How can a small protein hold a surface where exposed nonpolar side chains lie beside flexible, charged ones? It has to cover the nonpolar patches while replacing the water around any polar group it buries. That is the problem posed by the C-terminal helicase domain of the ATP-dependent RNA helicase DBP4 from Scheffersomyces stipitis. Every structure here, and every gain, loss or absence of change, is computed rather than measured.

Target sequence: SLDQYYIRIPLDEKLDVLWSFIKSHLKSKILVFFSSSKQVQYAYETFRTLQPGISLLKLYGRHKQTSRLETTVKFTQAQYACLFATDIVARGLDFPAIDWVVQVDCPEDAVTYVHRVGRAARFGRQGKSLLMLLPSEEEGMLKRLENNKIEPKFMNIKQKSKKSIRPQLQSLC

Starting binder: QSRRDKEALAIIEAKLKTGKYRPEVRKIGNVTIIDLYNKKGKLVGDAATDDPNLPVVKLVERILQ

A model of the two together, with the target as the first chain:
């Protein structure tokens, strides 16, 4: 089964919230989707330097096929890990049972949404998904999901647990 | 429909019938997902559609391209 959640976040807070999410799920297999390889690279380099306490991996289209296979093996073999990826390279890879699928960038449509989150519930296992929506994206995306009989539950994030990583982000620019 | 399209689909249908590939169909809401496995049980690929009339063989074709 698949538990589906969404949150509403301003753009400049998305990575802070992603960081907090990762820090609260260190004993999980997590697959995180971005819309571009530049975003994957930026998030990976940022979070790697912060030493999150979980193995971080990245996958995007500029990687050679052998490198993509090596990353997939590492992700599969690790007890807990977080993989940052784009849609293009994640298709057709035999990922392990995944506890959480996180969508940092809003998918274009309900089909893309489902394609991403479906990787969490594979093999009949319990899985969870989190969709991060900008305020400007919320109404439209939720309507497209509703038209396909998909209704993620709103997730509240307590402000007191949020940590800022903006100084570290600026040092990487 | 072209003759090539019909022949390609017939080849795929034969592979499914003989067990070379095994599709597993799932739904989330109105969206259909298939996961396609080979004889060794390894995932070959997956595809999704919101078209209720799209045959499974067409989704398999998308994966194998």
């Amino acid at each position: 089964s698949l538990d589906q959640y969404y949150i509403r976040i301003p753009l400049d807070e998305k990575l802070d919230v992603l960081w907090s999410f990762i820090k609260s799920h260190l004993k999980s297999k997590i697959l995180v989707f971005f819309s571009s390889s530049k975003q994957v690279q930026y998030a990976y380099e940022t979070f790697r330097t912060l030493q999150p306490g979980i193995s971080l991996l990245k996958l995007y289209g500029r990687h050679k096929q052998t490198s993509r296979l090596e990353t997939t093996v590492k992700f599969t073999q690790a007890q807990y890990a977080c993989l940052f990826a784009t849609d293009i390279v994640a298709r057709g890879l035999d990922f392990p049972a995944i506890d959480w699928v996180v969508q940092v960038d809003c998918p274009e449509d309900a089909v893309t949404y489902v394609h991403r989150v479906g990787r969490a519930a594979r093999f009949g296992r319990q899985g969870k998904s989190l969709l991060m929506l900008l305020p400007s994206e919320e109404e439209g995306m939720l309507k497209r999901l509703e038209n396909n009989k998909i209704e993620p539950k709103f997730m509240n994030i307590k402000q007191k647990s949020k940590k800022s990583i903006r100084p570290q982000l600026q040092s990487l620019c | 429909q072209s003759r090539r399209d019909k022949e390609a689909l017939a080849i795929i249908e034969a592979k499914l019938k003989t067990g070379k590939y095994r599709p597993e169909v799932r739904k989330i809401g109105n969206v259909t997902i298939i996961d396609l496995y080979n004889k060794k049980g390894k995932l070959v690929g997956d595809a999704a559609t919101d078209d209720p009339n799209l045959p499974v063989v067409k989704l398999v074709e998308r994966i194998l391209q």

The binder is a 65-residue miniprotein with two helices and three strands. Each round modifies the template, the best design so far. Target residues are labelled as such; all others belong to the binder.

## Round 1: Strands 1 and 3 and a loop

With I28G, D46E, T49I and D50R, predicted binding is much weaker. In strand 1, I28 rests on target V114 and I150, which glycine only grazes. In strand 3, E46 keeps aspartate's salt bridge to target R119 but loses the one to target R122, and I49 finds no steady partner. Loop residue 50 still meets target V111. The pose shifts, plausibly because nonpolar packing is lost, though no substitution is tested alone.

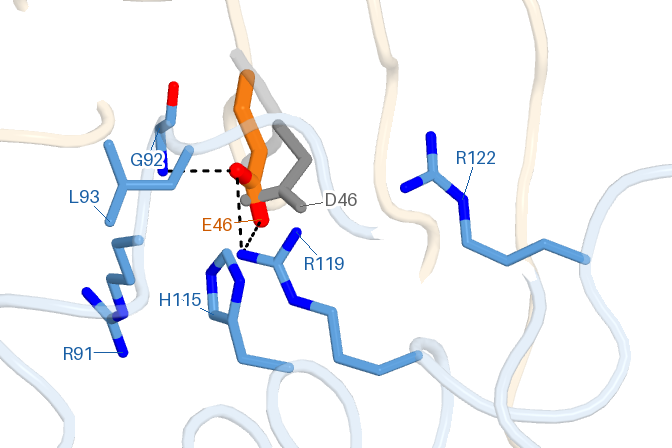
D46E near target G92, H115, R119 and R122, with the old side chain gray, the new one orange and target residues blue. Only one of the repeated predictions is pictured each time, with dashes for its possible hydrogen bonds; the discussion ignores those that don't recur across predictions.

## Round 2: Two loops and strand 3

N30W, K42H and A47I leave predicted binding essentially unchanged. Loop residue 30 hydrogen-bonds to target N148 backbone to backbone, an interaction tryptophan makes as asparagine does. In another loop, H42 draws away from target D94, while strand residue 47 remains marginal to target H115. The template stays.

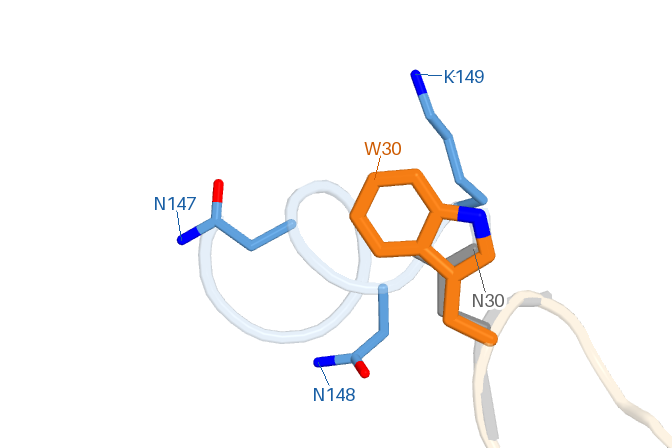
N30W beside target N147, N148 and K149.

## Round 3: Across the sheet

Predicted affinity is far lower with R26F, D35W, L43R and A48K. In the strands, F26 and W35 offer packing in place of a hydrogen bond to the target G118 backbone and a salt bridge to target R122, respectively. Loop residue R43 pairs with target D94 but approaches target R119 and R122, and strand residue K48 nears target R91. Adding positive charge beside arginines while removing an acid is a likely cost.

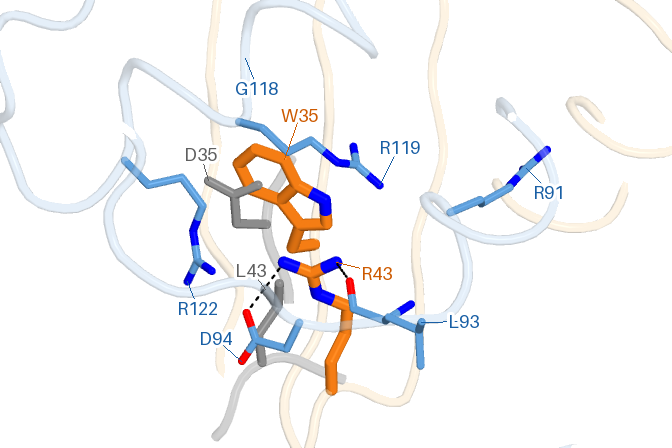
L43R and D35W near target D94, G118, R119 and R122.

## Round 4: Position 45

G45A makes predicted binding stronger and enters the template. This strand 3 residue only brushes target G92, before and after. Elsewhere, R4 gains packing against target I88 and D5 a salt bridge to target R91. Alanine restricts the backbone more than glycine and may steady the strand; its own contacts do not explain the gain.

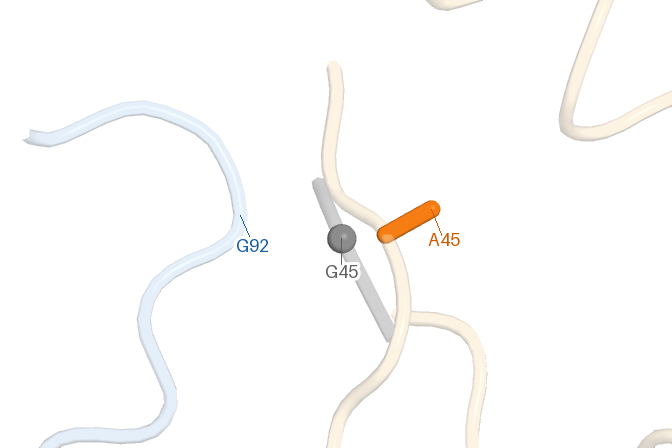
G45A beside target G92.

## Round 5: Helix 1 and strand 2

The substitutions R4Y, D5Y and I33L produce no appreciable change in predicted affinity. In helix 1, residue 4 moves from target I88 to target H115, and residue 5 trades its salt bridge for packing on target V111. Strand residue L33 keeps target V114 and adds target H115. Gains and losses may cancel, and none of the three is retained.

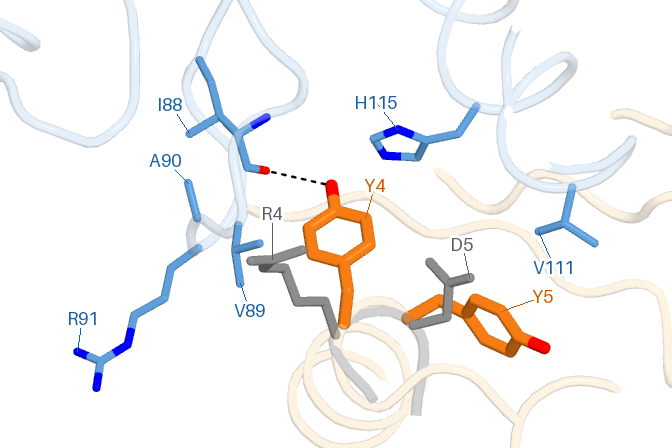
R4Y and D5Y near target I88, R91, V111 and H115.

## Round 6: Positions 29, 35 and 50

G29D, D35Y and D50Y give much weaker predicted binding, with no reliable pose to interpret. In the template, loop residue G29 skirts target N148, K149 and I150, strand residue D35 pairs with target R122, and loop residue D50 meets target V111. A distorted turn or a lost charge pair could contribute, but both are conjecture.

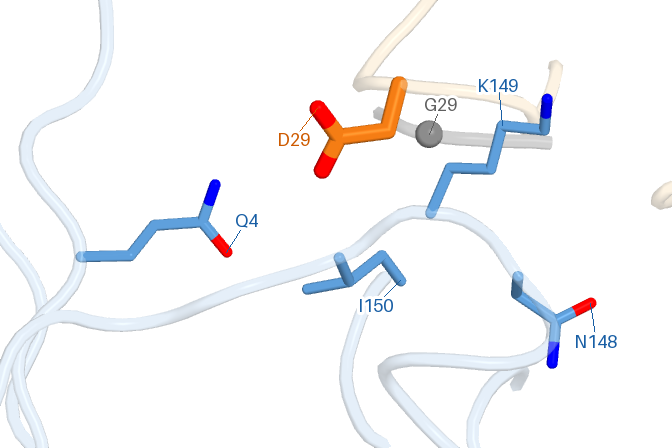
G29D near target N148, K149 and I150.

## Round 7: Position 4

Predicted binding is about the same with R4H. The histidine in helix 1 preserves packing on target I88 and adds target R91. Arginine's length and permanent charge seem dispensable here, but the template stays as it is.

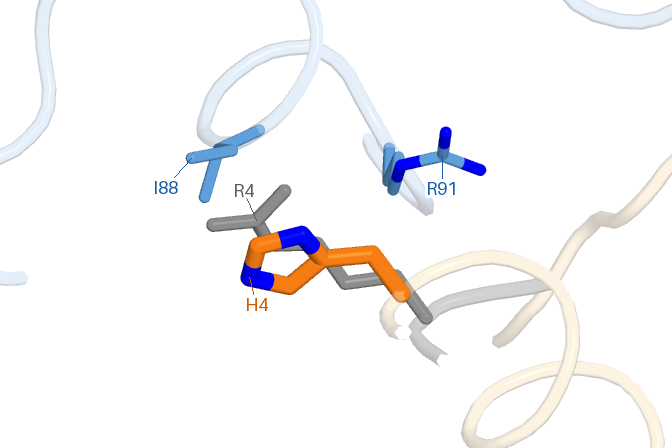
R4H beside target I88 and R91.

## Round 8: Helix 1 and the first hairpin

Together, R4Y, G29K and V31I sharply reduce predicted binding. Y4 exchanges target I88 for target R91. K29 leans on target K149 and I150, and I31 in strand 2 extends to target A110. Meanwhile, I28 loses target I150 and N30 its backbone hydrogen bond. Extra bulk around the turn may displace its neighbours from their contacts.

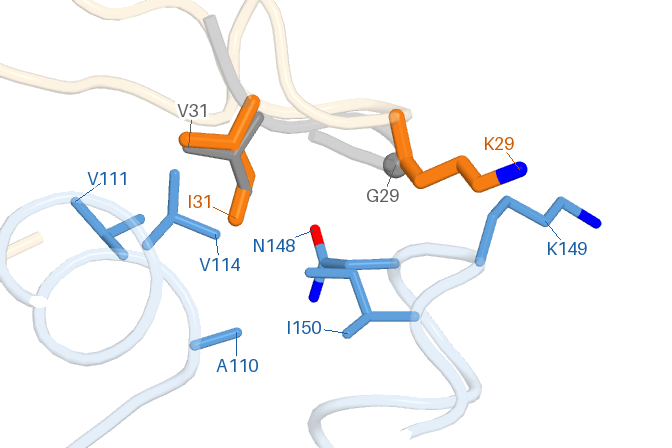
V31I and G29K near target A110, V111, V114, N148, K149 and I150.

## Round 9: The amino terminus, turn and strand 3

S2P, N30M, D46G and A48T have no clear effect on predicted binding and are not kept. Residue 2 is peripheral, and M30 preserves the backbone bond to target N148. G46 surrenders hydrogen bonds to target G92 and H115 and salt bridges to target R119 and R122, while T48 spreads from target H115 onto target V111 and V114. That packing may compensate, or the exposed polar contacts may be worth less than they appear.

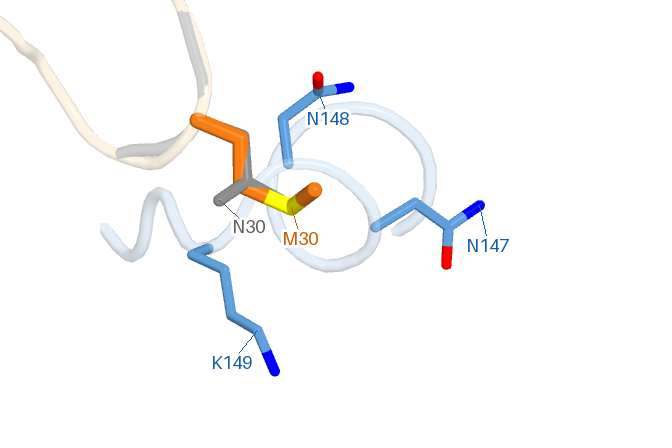
N30M beside target N147, N148 and K149.

## Round 10: Position 44

Predicted affinity holds level with V44Y. Valine in strand 3 scarcely reaches target G92, and tyrosine has no steady partner, so the larger ring seems to add nothing. Valine remains.

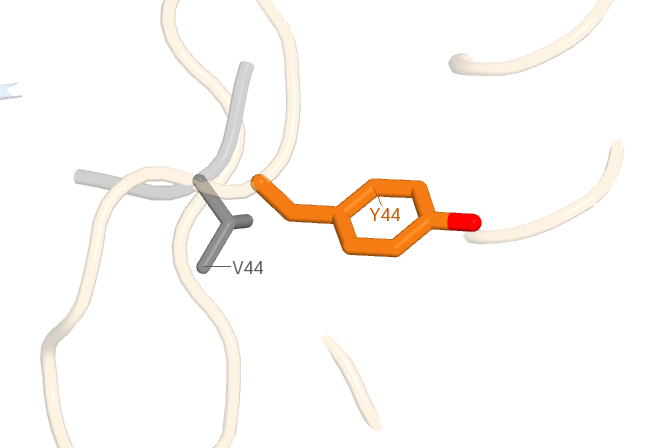
V44Y, with no target residue close enough to be drawn.

## Round 11: Positions 4, 5 and 35

R4H, D5E and D35E raise predicted affinity, and all three join the template. H4 still covers target I88, and E35 still pairs with target R122. E5, one methylene longer than aspartate, keeps the salt bridge to target R91 while also packing on target V111 and hydrogen-bonding to target H115. This reach is a plausible explanation, since R4H alone was neutral, but D5E is not isolated.

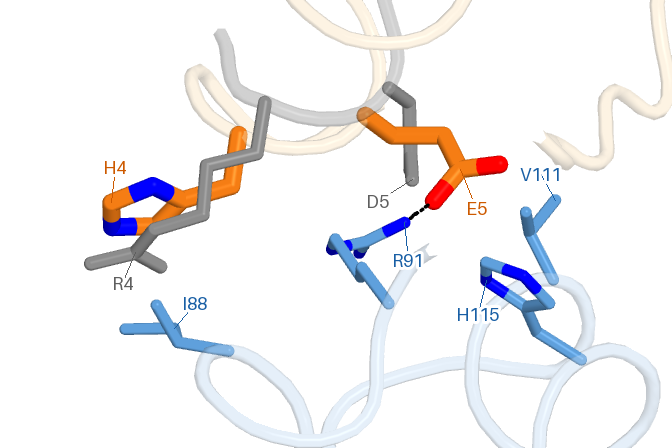
D5E and R4H near target I88, R91, V111 and H115.

## Round 12: Position 25

V25I leaves predicted binding where it was and is set aside. Neither residue at this strand 1 position holds a target contact, so the added carbon has no evident role at the interface.

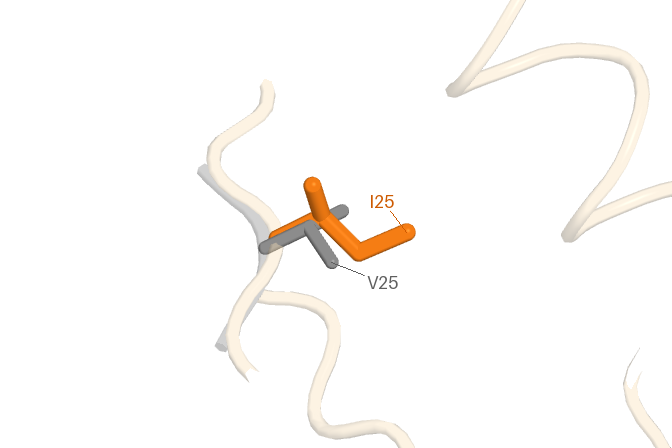
V25I, with no target residue near enough to show.

## Round 13: Position 8

With A8G, predicted binding is effectively unchanged. Both residues in helix 1 lie at the fringe of target R91. H4 gains a backbone hydrogen bond with that arginine, without evident benefit, and the template keeps alanine.

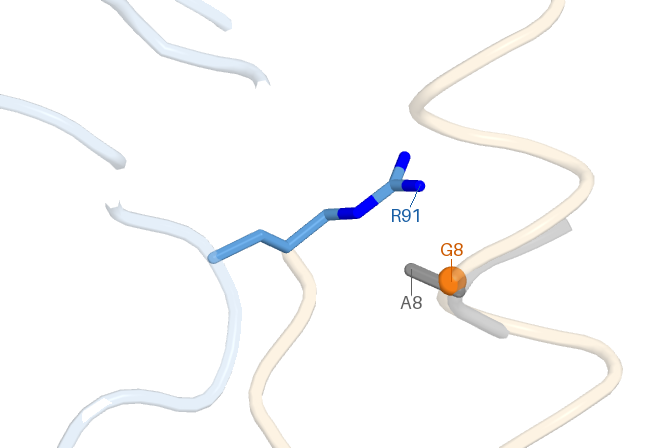
A8G beside target R91.

## Round 14: Positions 2, 5, 29 and 45

Predicted binding is weaker with S2R, E5Y, G29Q and A45Q. R2 finds no partner and Q45 stays marginal. Y5 hydrogen-bonds to target H115 but cannot form a salt bridge with target R91. Q29 settles on target K149 and I150, and, as in round 8, I28 loses target I150 and N30 its backbone bond. The repetition suggests that this turn accommodates a side chain at 29 poorly.

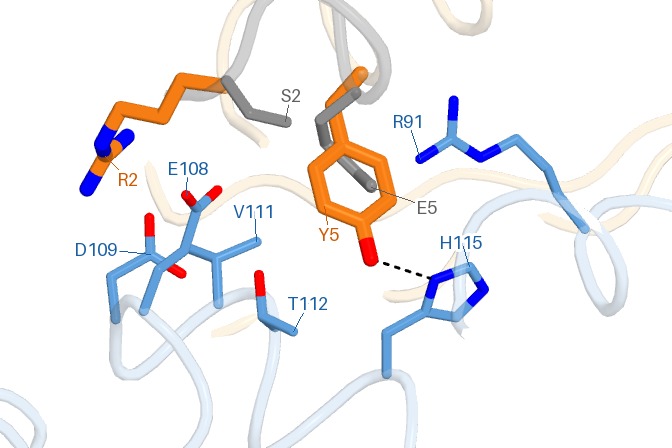
E5Y and S2R near target R91, E108, V111 and H115.

## Round 15: Position 43

L43M makes little difference to predicted affinity. In this loop, methionine keeps packing on target D94 and adds target G92, but leucine's backbone hydrogen bond to target D94 disappears. Either nonpolar side chain seems adequate, and leucine stays.

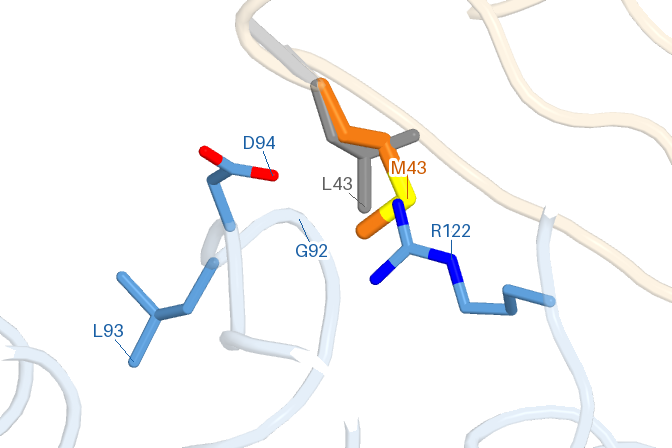
L43M near target G92, L93, D94 and R122.

## Round 16: Both helices and strand 1

A8G, V25I, R26K and V60A improve predicted binding and are carried forward together. K26 keeps the hydrogen bond to the target G118 backbone without arginine's close approach to target R122, possibly easing repulsion. H4 gains packing on target D87 and hydrogen bonds with target R91, although E5 and E35 lose their salt bridges. G8 remains marginal, while I25 and A60, the latter in helix 2, have no steady target contact. A8G and V25I were each neutral alone, which points to R26K, V60A or the combination.

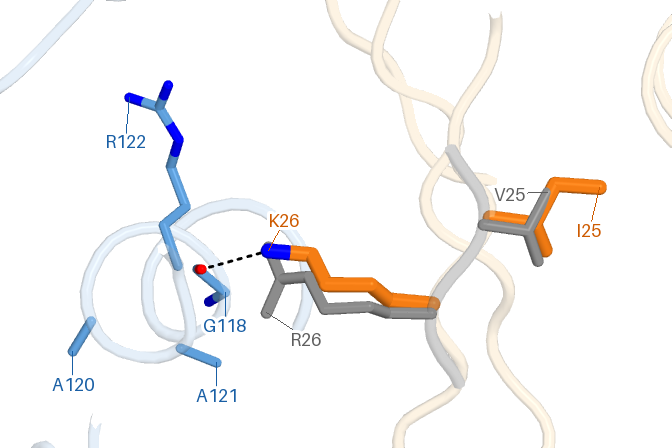
R26K and V25I near target G118, A120, A121 and R122.

## Round 17: Position 31

Predicted affinity is lower with V31A. The branched valine in strand 2 spans target V111, V114 and N148, whereas alanine retains only target V114. H4 also loses its hold on target R91. This single substitution suggests that filling the nonpolar patch helps seat the whole binder.

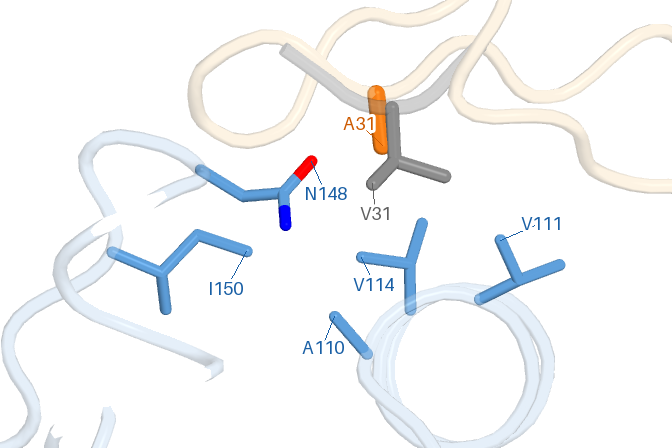
V31A near target V111, V114 and N148.

## Round 18: Position 42

K42N leaves predicted binding much as it is and is not adopted. Lysine in this loop lies against target D94, which the shorter asparagine hardly reaches. As with histidine in round 2, the contact appears expendable.

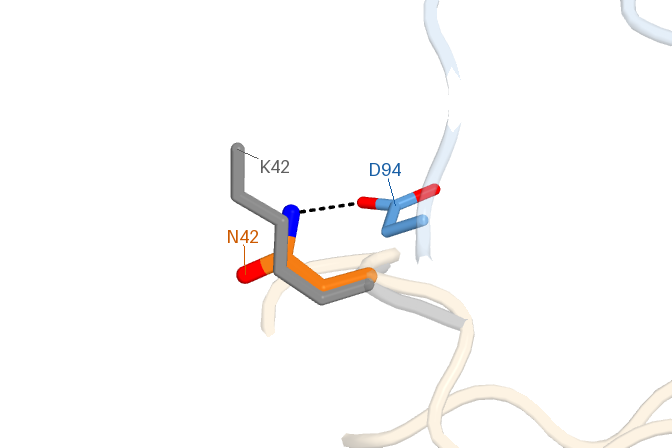
K42N beside target D94.

## Round 19: Positions 4, 7 and 45

H4P, E7D and A45V reduce predicted binding. Proline, lacking both an amide hydrogen and a polar side chain, loses histidine's hydrogen bonds with target R91, along with its packing on target D87 and I88. Also in helix 1, the shorter D7 loses glutamate's salt bridge to target R91. V45 stays marginal, though L43 loses its backbone bond to target D94. A loosened grip around target R91 is a likely cause.

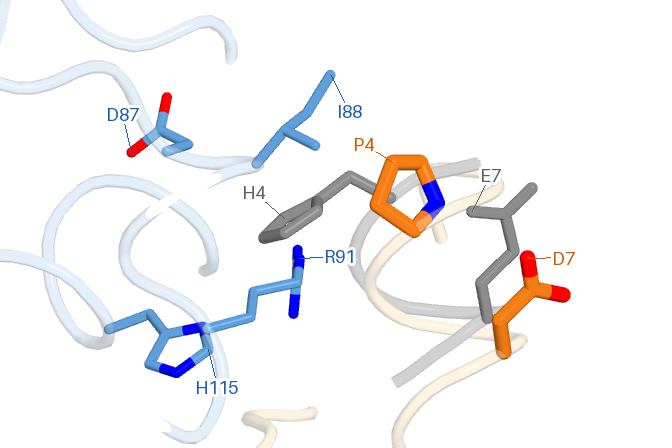
H4P and E7D near target D87, I88, R91 and H115.

## The resulting design

The best design is the template from round 16. It carries R4H, D5E, A8G, V25I, R26K, D35E, G45A and V60A, and has a confidently modelled interface and much stronger predicted binding than the starting binder.

Final sequence: QSRHEKEGLAIIEAKLKTGKYRPEIKKIGNVTIIELYNKKGKLVADAATDDPNLPVVKLAERILQ

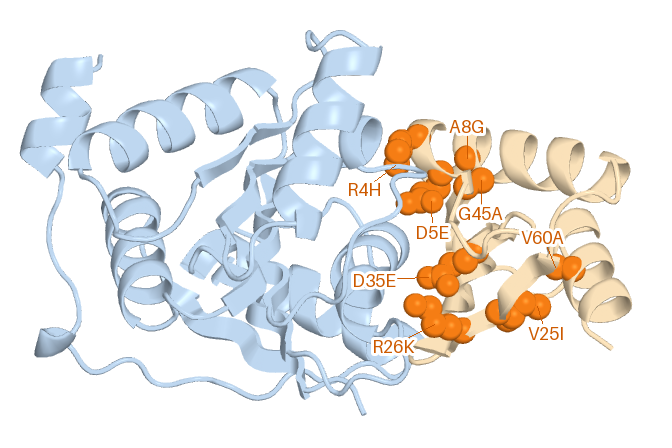
The final complex, with the target pale blue, the binder pale orange and side chains that differ from the start as orange spheres.

The predictions favor aliphatic side chains at binder positions 28, 31 and 33, covering the patch formed by target V111, V114 and I150, with valine preferred to alanine at 31. They favor glycine at 29, beside the backbone bond from residue 30 to target N148, and alanine over glycine at 45. The side chains at 30 and 42 are more permissive.

On the polar side, the favored design places H4 and E7 against target R91, E5 against target H115, K26 at the target G118 backbone and a nonpolar residue 43 beside target D94. D46 links target G92, H115 and R119, though one variant does without it. The features to avoid, mostly inferred from combined substitutions, are shrinking residues 28 or 31, adding a side chain at 29, proline at 4, an aromatic ring in place of the acid at 35, and extra positive charge near the target's arginines.